# A nanobody against bacterial 3-dehydroquinate dehydratase

The target is bacterial 3-dehydroquinate dehydratase: MKRIVIINGPNLDRLGIREPSIYGDQTLTDLENLLTEEAEDLGVQVQFYQSNHEGFIIDEIGEYADSEVFGLIINPGALTHTSLALHDALAGCDLPTIEVHISNIYRREEIRKHSLTAPACIGVISGLGFDGYVAALRHLSKLD

The starting nanobody, numbered sequentially along its chain: EVQLVESGGGLVQAGGSLRLSCVASGIDFSLAAMAWYRQPPGNERDWVATIILERLDYADSVKGRFTVSRDNAKNTLYLQMNSLEPEDTATYYCWDMSFDIWGQGTLVTVSS

A model of the two together, with the target as the first chain:
């Protein structure tokens, strides 16, 4: 059974400090519950990690590279735009990785709003909310 | 709840200065990618400046006149606007990239 790790970067522990009436995608716990249900349907295992600290995320990726982890789904938060170190960790771990963003980070055409981490990933899904994570999980479940 | 609240707008004469503030709740600014945008009357929102950790970038139209700074202890982003011109008249918004959230905006009017 494939084990897929979902990594959420800085500030993403702040998802869903909101009233339940706001549609669909409010908390990190709601995301984890959604992906756990999807993983059961797909016949894969999921593991979750969130940190606000670049170095902790890099250390975890190193441990996953030395383990039975099949692939990664990562929302790097602001590290998307700043962390060559995270890029190098992802590239060096040799695990298929899909980068996801809840918002569409490409909607605003600024000269410096590109993803430094995307080149280390097999794909990027941006702007589809929690559905982006589900799509990434589905794709990784099908990989050989 | 993640919220952004801008303040400091007002009426100023050409050549004058204003300092805008954006106070955040529910996020840690030291970990955020933030930007200032402005919307002139009847136009689209235009990018003004970006701050991502220690990296600052400015639109060509404001370089040398506007300065972005951050006070992480107060969770506050600042836009210092100097040498204001009538073309700087706009509603100014702060924006968080990761959550794609905007403040309510603060109006700056520069009279000639």
């Amino acid at each position: 059974m494939k084990r897929i790790v979902i990594i959420n970067g800085p500030n993403l522990d702040r998802l869903g400090i909101r009233e339940p009436s706001i549609y669909g995608d409010q908390t990190l716990t709601d995301l984890e519950n959604l992906l756990t249900e999807e993983a059961e349907d797909l016949g894969v295992q999921v593991q979750f990690y969130q940190s606000n600290h670049e170095g902790f995320i890099i250390d975890e990726i190193g441990e996953y590279a030395d383990s039975e982890v099949f692939g990664l789904i990562i929302n790097p938060g602001a590290l998307t735009h700043t962390s060559l170190a995270l890029h190098d960790a992802l590239a060096g771990c040799d695990l298929p990785t899909i980068e996801v963003h809840i918002s569409n980070i490409y909607r605003r055409e600024e000269i410096r709003k590109h993803s430094l981490t995307a080149p280390a990933c097999i794909g990027v899904i941006s702007g589809l909310g929690f559905d982006g994570y589900v799509a990434a999980l589905r794709h990784l479940s099908k990989l050989d | 709840e993640v919220q952004l609240v801008e303040s400091g707008g007002g009426l100023v004469q050409a050549g004058g200065s204003l300092r805008l503030s954006c106070v955040a709740s529910g996020i840690d600014f030291s970990l955020a990618a933030m930007a200032w945008y402005r919307q002139p009357p009847g136009n689209e929102r235009d990018w003004v400046a970006t701050i991502i950790l220690e990296r600052l970038d400015y639109a060509d139209s404001v370089k040398g006149r506007f300065t972005v700074s951050r006070d992480n202890a107060k969770n506050t982003l600042y836009l210092q606007m100097n040498s204001l011109e009538p073309e700087d008249t706009a509603t100014y918004y702060c924006w968080d990239m990761s959550f794609d959230i905007w403040g309510q905006g603060t109006l700056v009017t520069v009279s000639s």

Every structure and outcome here is computed by a prediction model, and no binding has been measured.

## The CDR1 and CDR2 loops

Step 1 mutates the binder's Ile27 to Lys in CDR1. Predicted binding is weaker than for the parent, the best design so far, which here is the starting nanobody. Ile27 only grazes target Asn11, yet with lysine the model cannot place the binder confidently. A positive charge may be unwelcome near target Arg14, or isoleucine may help shape the loop.

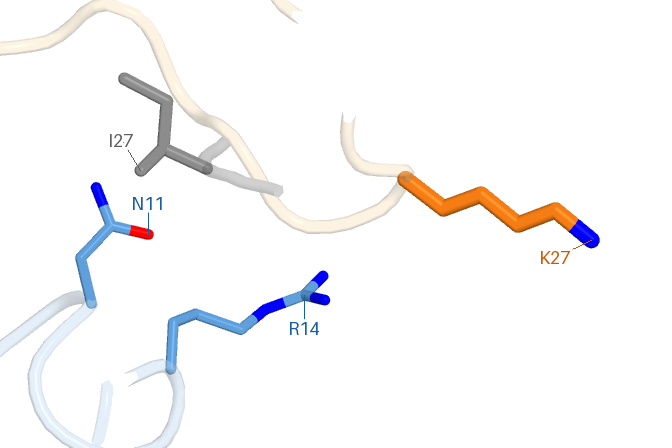
Ile27 to Lys, laid onto the parent's pose near target Asn11 and Arg14, with the old side chain gray, the new one orange and target residues blue. Each close-up shows one of several predicted models, with close polar atoms joined by dashes; the text counts only contacts that most of the models share.

Step 2 combines Ser30 to Asp and Ala32 to Leu in CDR1 with Arg55 to Thr in CDR2. The set is predicted to be damaging. In the parent, Ser30 has no consistent contact, Ala32 brushes target Asn11 and Ala78, and Arg55 brushes target His81 and Arg112. The variant has no reliable pose, and the loss cannot be assigned to any one mutation.

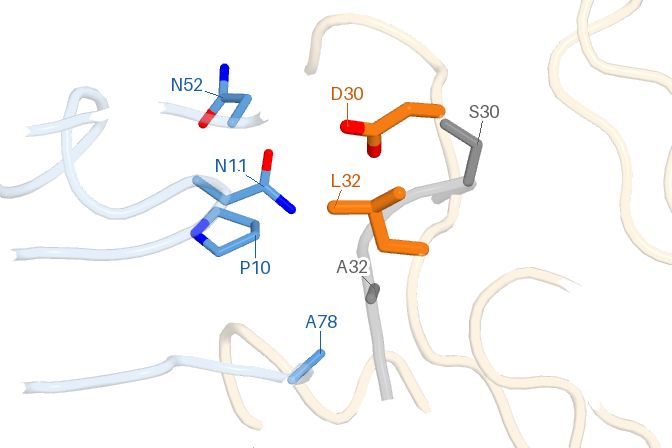
Ala32 to Leu and Ser30 to Asp, with target Pro10, Asn11, Asn52 and Ala78.

In step 3, Ile52 to Asn in CDR2 makes the nanobody less likely to bind, by the model. Ile52 rests against His81 and Thr82, both in a target helix, whereas asparagine leaves the pose uncertain. Although these target residues are polar, the histidine ring and threonine methyl offer surfaces that probably suit a hydrocarbon better than an amide.

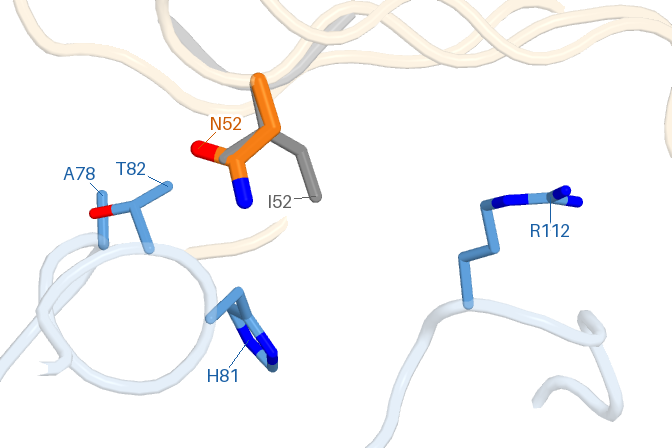
Ile52 to Asn, laid onto the parent's pose beside target Ala78, His81, Thr82 and Arg112.

Step 4 tests Arg55 to Ser, and the predicted effect is negative. Arginine's light touch on target His81 and Arg112 gives way to an unsettled complex. Serine removes both charge and length, so this step cannot say which matters.

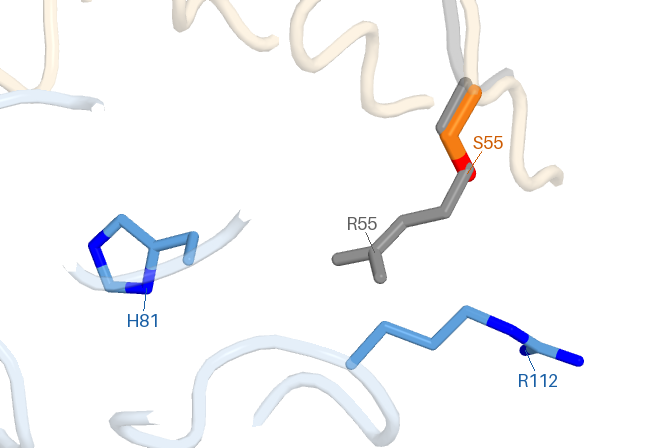
Arg55 to Ser, superimposed on the parent's pose near target His81 and Arg112.

Arg55 to Ala, in step 5, is also predicted to be deleterious. Again no dependable pose emerges. Serine and alanine differ in polarity but are both small, which suggests that the position needs some reach toward the target.

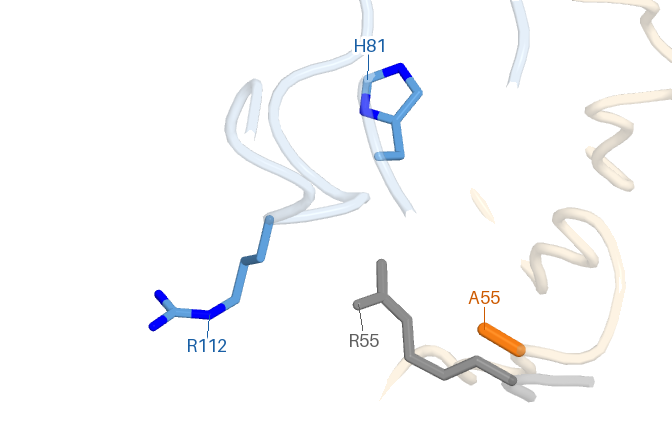
Arg55 to Ala, with target His81 and Arg112.

Step 6 changes Ala33 to Ile in CDR1, and predicted binding is weaker. Ala33 just meets target Ala78, while the isoleucine variant cannot be placed with confidence. A light contact need not mean spare room, and a branched side chain may crowd this spot.

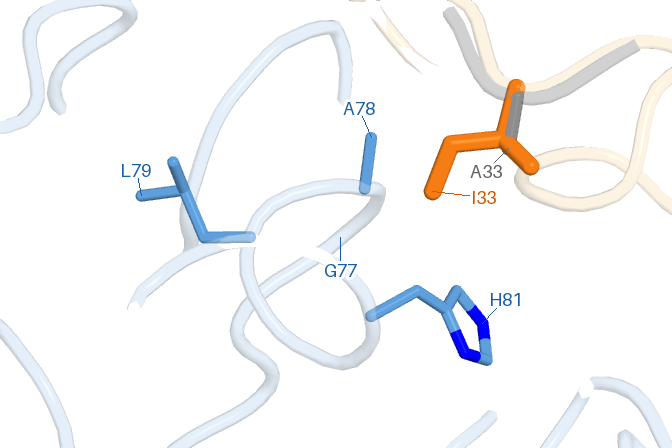
Ala33 to Ile, overlaid on the parent's pose beside target Gly77, Ala78, Leu79 and His81.

## CDR1, CDR3 and position 57

Step 7 makes Leu31 to Gln in CDR1, along with Trp95 to Gln and Phe99 to Asn in CDR3. Together they are predicted to be damaging. In the parent, Leu31 lies against target Pro10 and Asn52, Trp95 against target Arg108, and Phe99 against target Asn11 and Leu15. With amides in their place, the pose is uncertain. Lost hydrophobic packing is a plausible cause, though the share of each mutation is unknown.

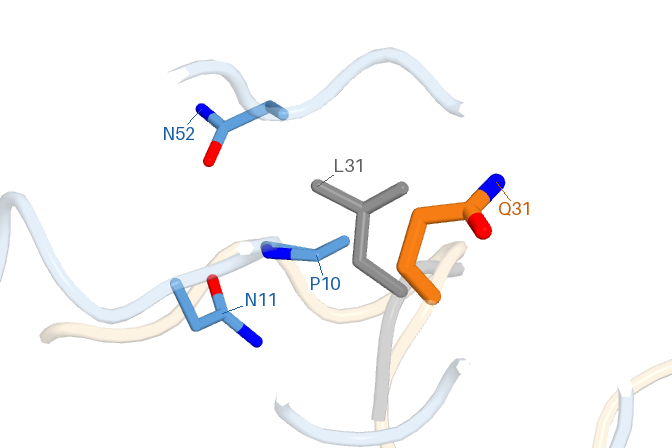
Leu31 to Gln, laid onto the parent's pose with target Pro10, Asn11 and Asn52.

Step 8 makes Leu31 to Lys alone, leaving the design less likely to bind, by the model. Leucine's fit against the target loop residues Pro10 and Asn52 is replaced by no clear arrangement. Burying a charged amine beside a proline ring would cost it water without offering an opposite charge.

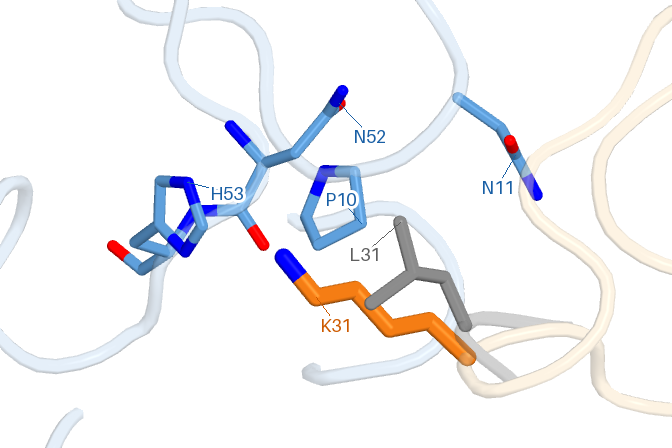
Leu31 to Lys, superimposed on the parent's pose near target Pro10, Asn11, Asn52 and His53.

For step 9, Asp57 to Ser in CDR2, the predicted effect is negative. Asp57 has no lasting contact with the target, and the variant has no trustworthy pose, so the contacts do not explain the result.

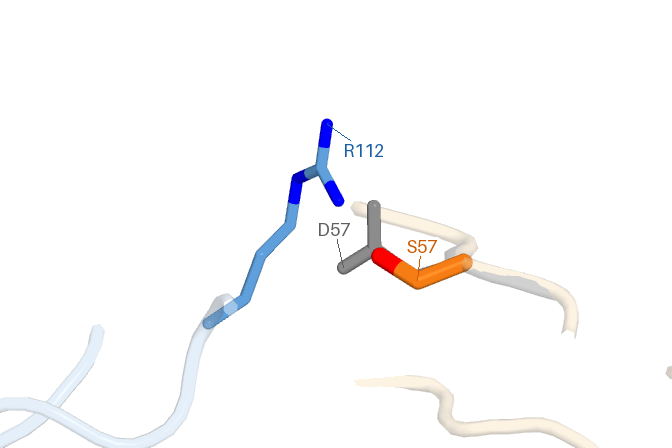
Asp57 to Ser, overlaid on the parent's pose near target Arg112.

Step 10 joins Gly26 to Glu in CDR1 with Ser98 to Arg and Asp100 to Gly in CDR3. The combination is predicted to be deleterious. In the parent, Gly26 skims target Arg14, and Ser98 skims target Gly77, Ala78 and Ser103. Asp100 leans on target Ser103 and forms a salt bridge with target Arg108. The model finds no firm placement for the variant. Glycine cannot make that bridge, and arginine may be too large at position 98, but these effects are not separated.

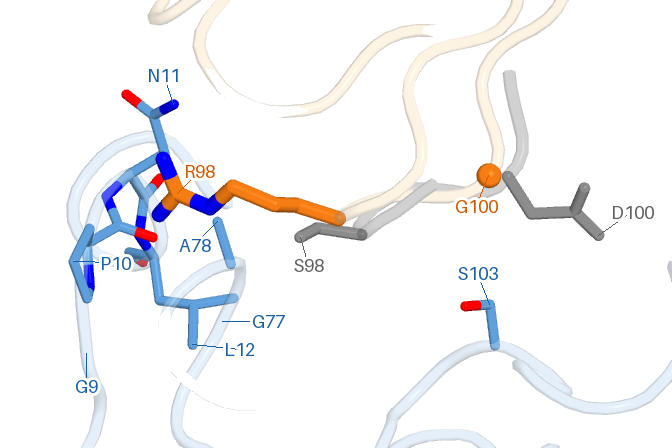
Ser98 to Arg and Asp100 to Gly, laid onto the parent's pose among target Asn11, Gly77, Ala78, Ser103 and nearby residues.

Step 11 joins Asp57 to Ile in CDR2 with Ser98 to Asp and Phe99 to Leu in CDR3. The combination is predicted to be advantageous. Ile57 packs against target Ile111, a hydrophobic pairing where aspartate had no steady partner. Asp98 sits against target Gly77 and hydrogen-bonds to the backbone of target Ala78, a natural role for a short carboxylate. Leu99 nestles among target Leu12, Arg14 and Leu15, where phenylalanine met Asn11 and Leu15.

The whole binder also shifts. Its Val2 gains a backbone hydrogen bond with target Ile17, its Ile27 packs against target Arg14, and its Trp47 moves from target Glu110 to Glu109. Target Arg108 loses both the packing of the binder's Trp95 and the salt bridge with Asp100, so that bridge appears dispensable in this pose. No single mutation can take the credit, and all three pass into the new parent.

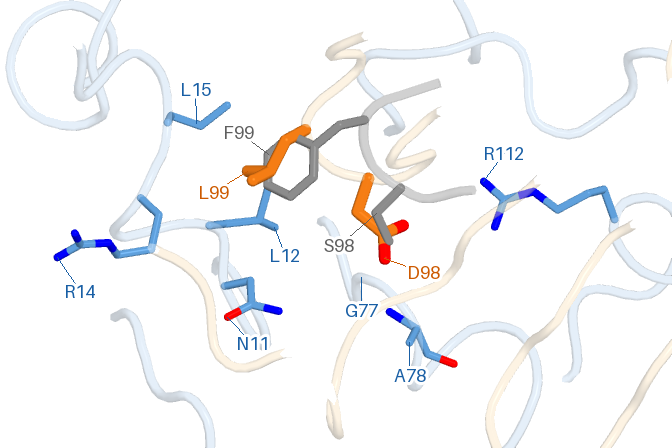
Phe99 to Leu and Ser98 to Asp, with target residues including Leu12, Arg14, Leu15, Gly77 and Ala78.

## CDR1 beside target Pro10 and Asn11

Step 12 brings Leu31 to Met and Ala32 to Val in CDR1, plus Ile101 to Met in CDR3. The set is predicted to be roughly neutral. Met31 keeps target Pro10, trades Asn52 for Leu79, and makes a backbone hydrogen bond with target Asn11. Val32 remains a glancing contact, while Met101 reaches target Arg18 from a previously idle position. Elsewhere, the binder's Leu53 gains target Ala78 and its Met97 loses target Arg112. These new contacts bring no clear gain, and the parent is kept.

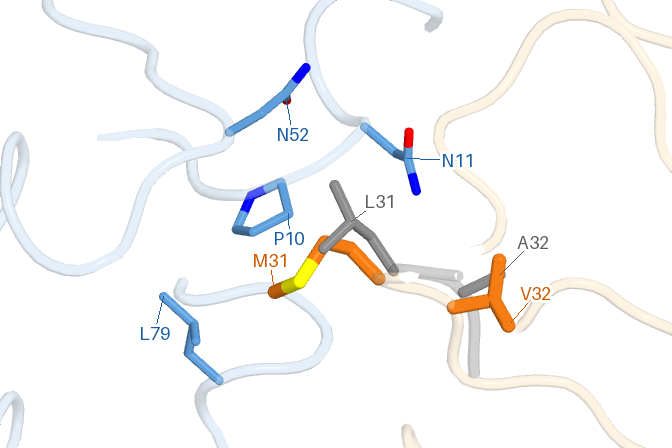
Leu31 to Met and Ala32 to Val, with target Pro10, Asn11, Asn52 and Leu79.

Step 13 tries Leu31 to Lys on the current parent, and predicted binding is much weaker. Leu31 still covers target Pro10 and Asn52 in the shifted pose, and lysine again leaves the complex unresolved. Seeing this in two parents supports the inference that the site disfavors a positive charge.

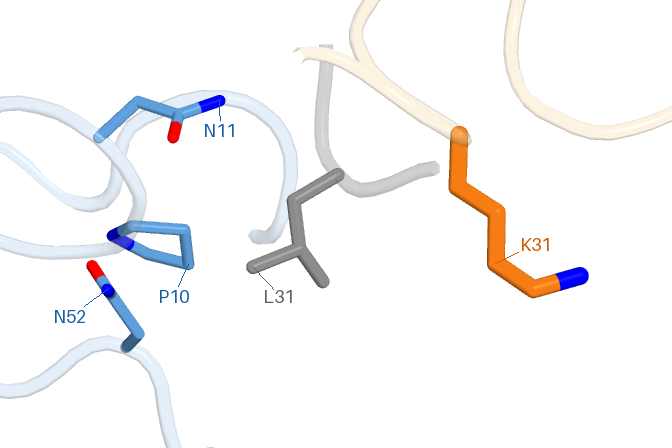
Leu31 to Lys, laid onto the parent's pose beside target Pro10, Asn11 and Asn52.

In step 14, Asp28 to Thr in CDR1 is predicted to be beneficial. Both residues make the same backbone hydrogen bond with target Asn11, so the local contact does not explain the gain. The differences lie farther away: the binder's Trp47 leaves target Glu109 for Arg108 and Glu110, Ile57 gains target Glu110, and Met97 loses target Arg112. A neutral, branched residue may subtly alter how the binder sits. Thr28 is carried forward.

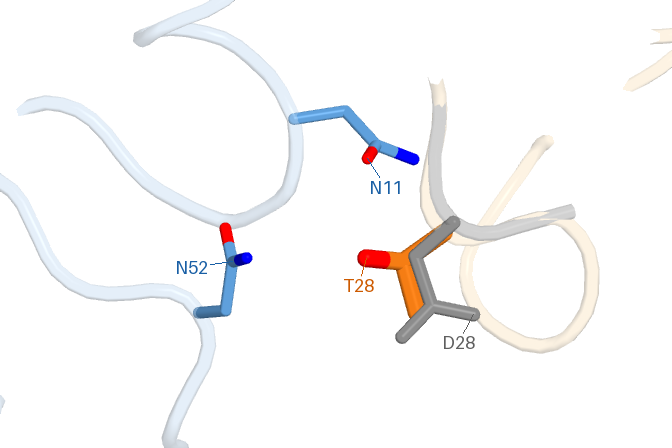
Asp28 to Thr, with target Asn11 and Asn52.

Step 15 makes Leu31 to Met alone, and the predicted effect is strongly negative. Where leucine met target Pro10 and Asn52, methionine holds no steady contact. The pose moves, the binder's Glu1 loses target Arg18, and its Val2 loses both packing and the backbone hydrogen bond with target Ile17. Methionine was tolerated in step 12, but alongside Val32 and Met101 and with Asp28 still present. Its flexible chain seems to fit only in some surroundings, so hydrophobicity alone is probably not enough.

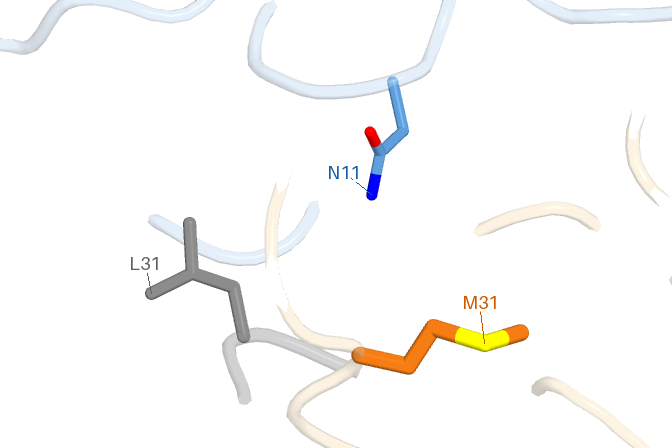
Leu31 to Met near target Asn11, with the old binder laid onto the new pose.

With Leu31 to Asn in step 16, the design is far less likely to bind, by the model. The packing on target Pro10 and Asn52 gives way to an uncertain pose. Asparagine resembles leucine in outline but is polar, suggesting that shape alone is not enough either.

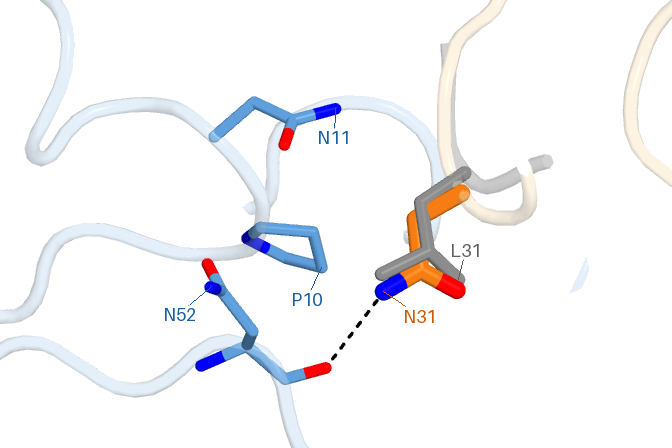
Leu31 to Asn, with target Pro10, Asn11 and Asn52.

## CDR2 positions 55 and 56

Step 17 mutates Arg55 to Leu, and predicted binding is much stronger. In this parent Arg55 lies against His114, in a target helix, and leucine keeps that partner, so no new contact accounts for the gain. Leucine may cover the histidine ring without arginine's charge and flexibility. That would fit the losses with small serine and alanine, although those came in a different parent and pose. Leu55 joins the parent.

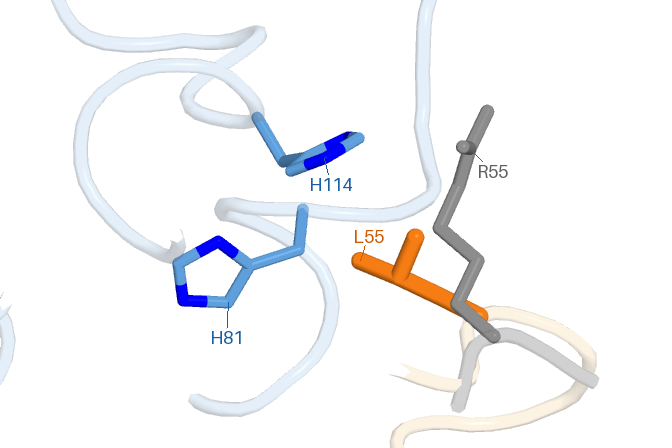
Arg55 to Leu, with target His81 and His114.

Step 18 changes Leu56 to Ile, which is predicted to be tolerated, with little change either way. Neither side chain holds a contact with the target, consistent with a mild swap outside the interface. The parent keeps Leu56.

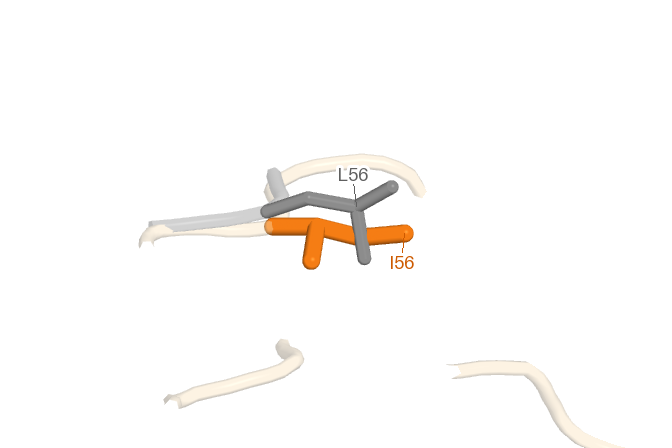
Leu56 to Ile, with no target residue close enough to be drawn.

## The whole interface

The best design comes from step 17 and carries Asp28 to Thr, Arg55 to Leu, Asp57 to Ile, Ser98 to Asp and Phe99 to Leu. It is far more likely to bind than the start, by the model, and its interface is confidently predicted.

Its sequence is: EVQLVESGGGLVQAGGSLRLSCVASGITFSLAAMAWYRQPPGNERDWVATIILELLIYADSVKGRFTVSRDNAKNTLYLQMNSLEPEDTATYYCWDMDLDIWGQGTLVTVSS

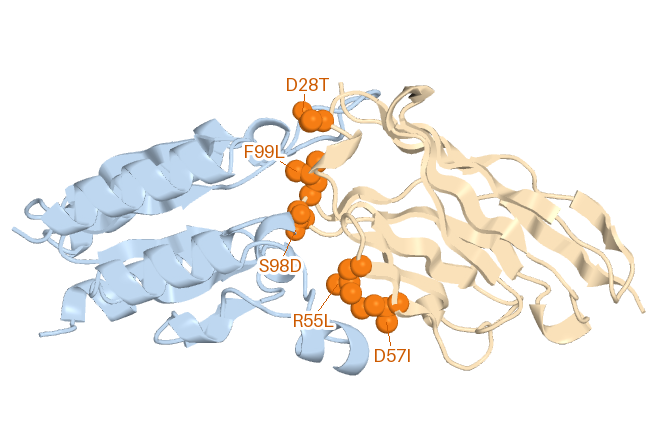
The final complex, with the target pale blue, the binder pale orange and the side chains that differ from the start as orange spheres.

Against this target, the predictions favor medium-sized hydrophobic side chains at several sites. The binder's Leu31 is the most thoroughly tested, covering target Pro10 and Asn52. In CDR2, Ile52 meets target Ala78 and His81, Leu55 meets target His114, and Ile57 meets target Glu110 and His114. In CDR3, Leu99 fits among target Leu12, Arg14 and Leu15.

The favored polar contacts involve backbone atoms. The binder's Val2 bonds with target Ile17, Gly26 with target Arg14, Thr28 with target Asn11, and Met97 with target Ser103, while the short acidic Asp98 bonds to the backbone of target Ala78. The support for Ile57, Asp98 and Leu99 is joint, since they arrived together.

The predictions argue against lysine or asparagine at binder position 31, and against methionine there on its own. They also disfavor lysine at 27, asparagine at 52, serine at 57 and small residues at 55, and they favor keeping position 33 small where it faces target Ala78.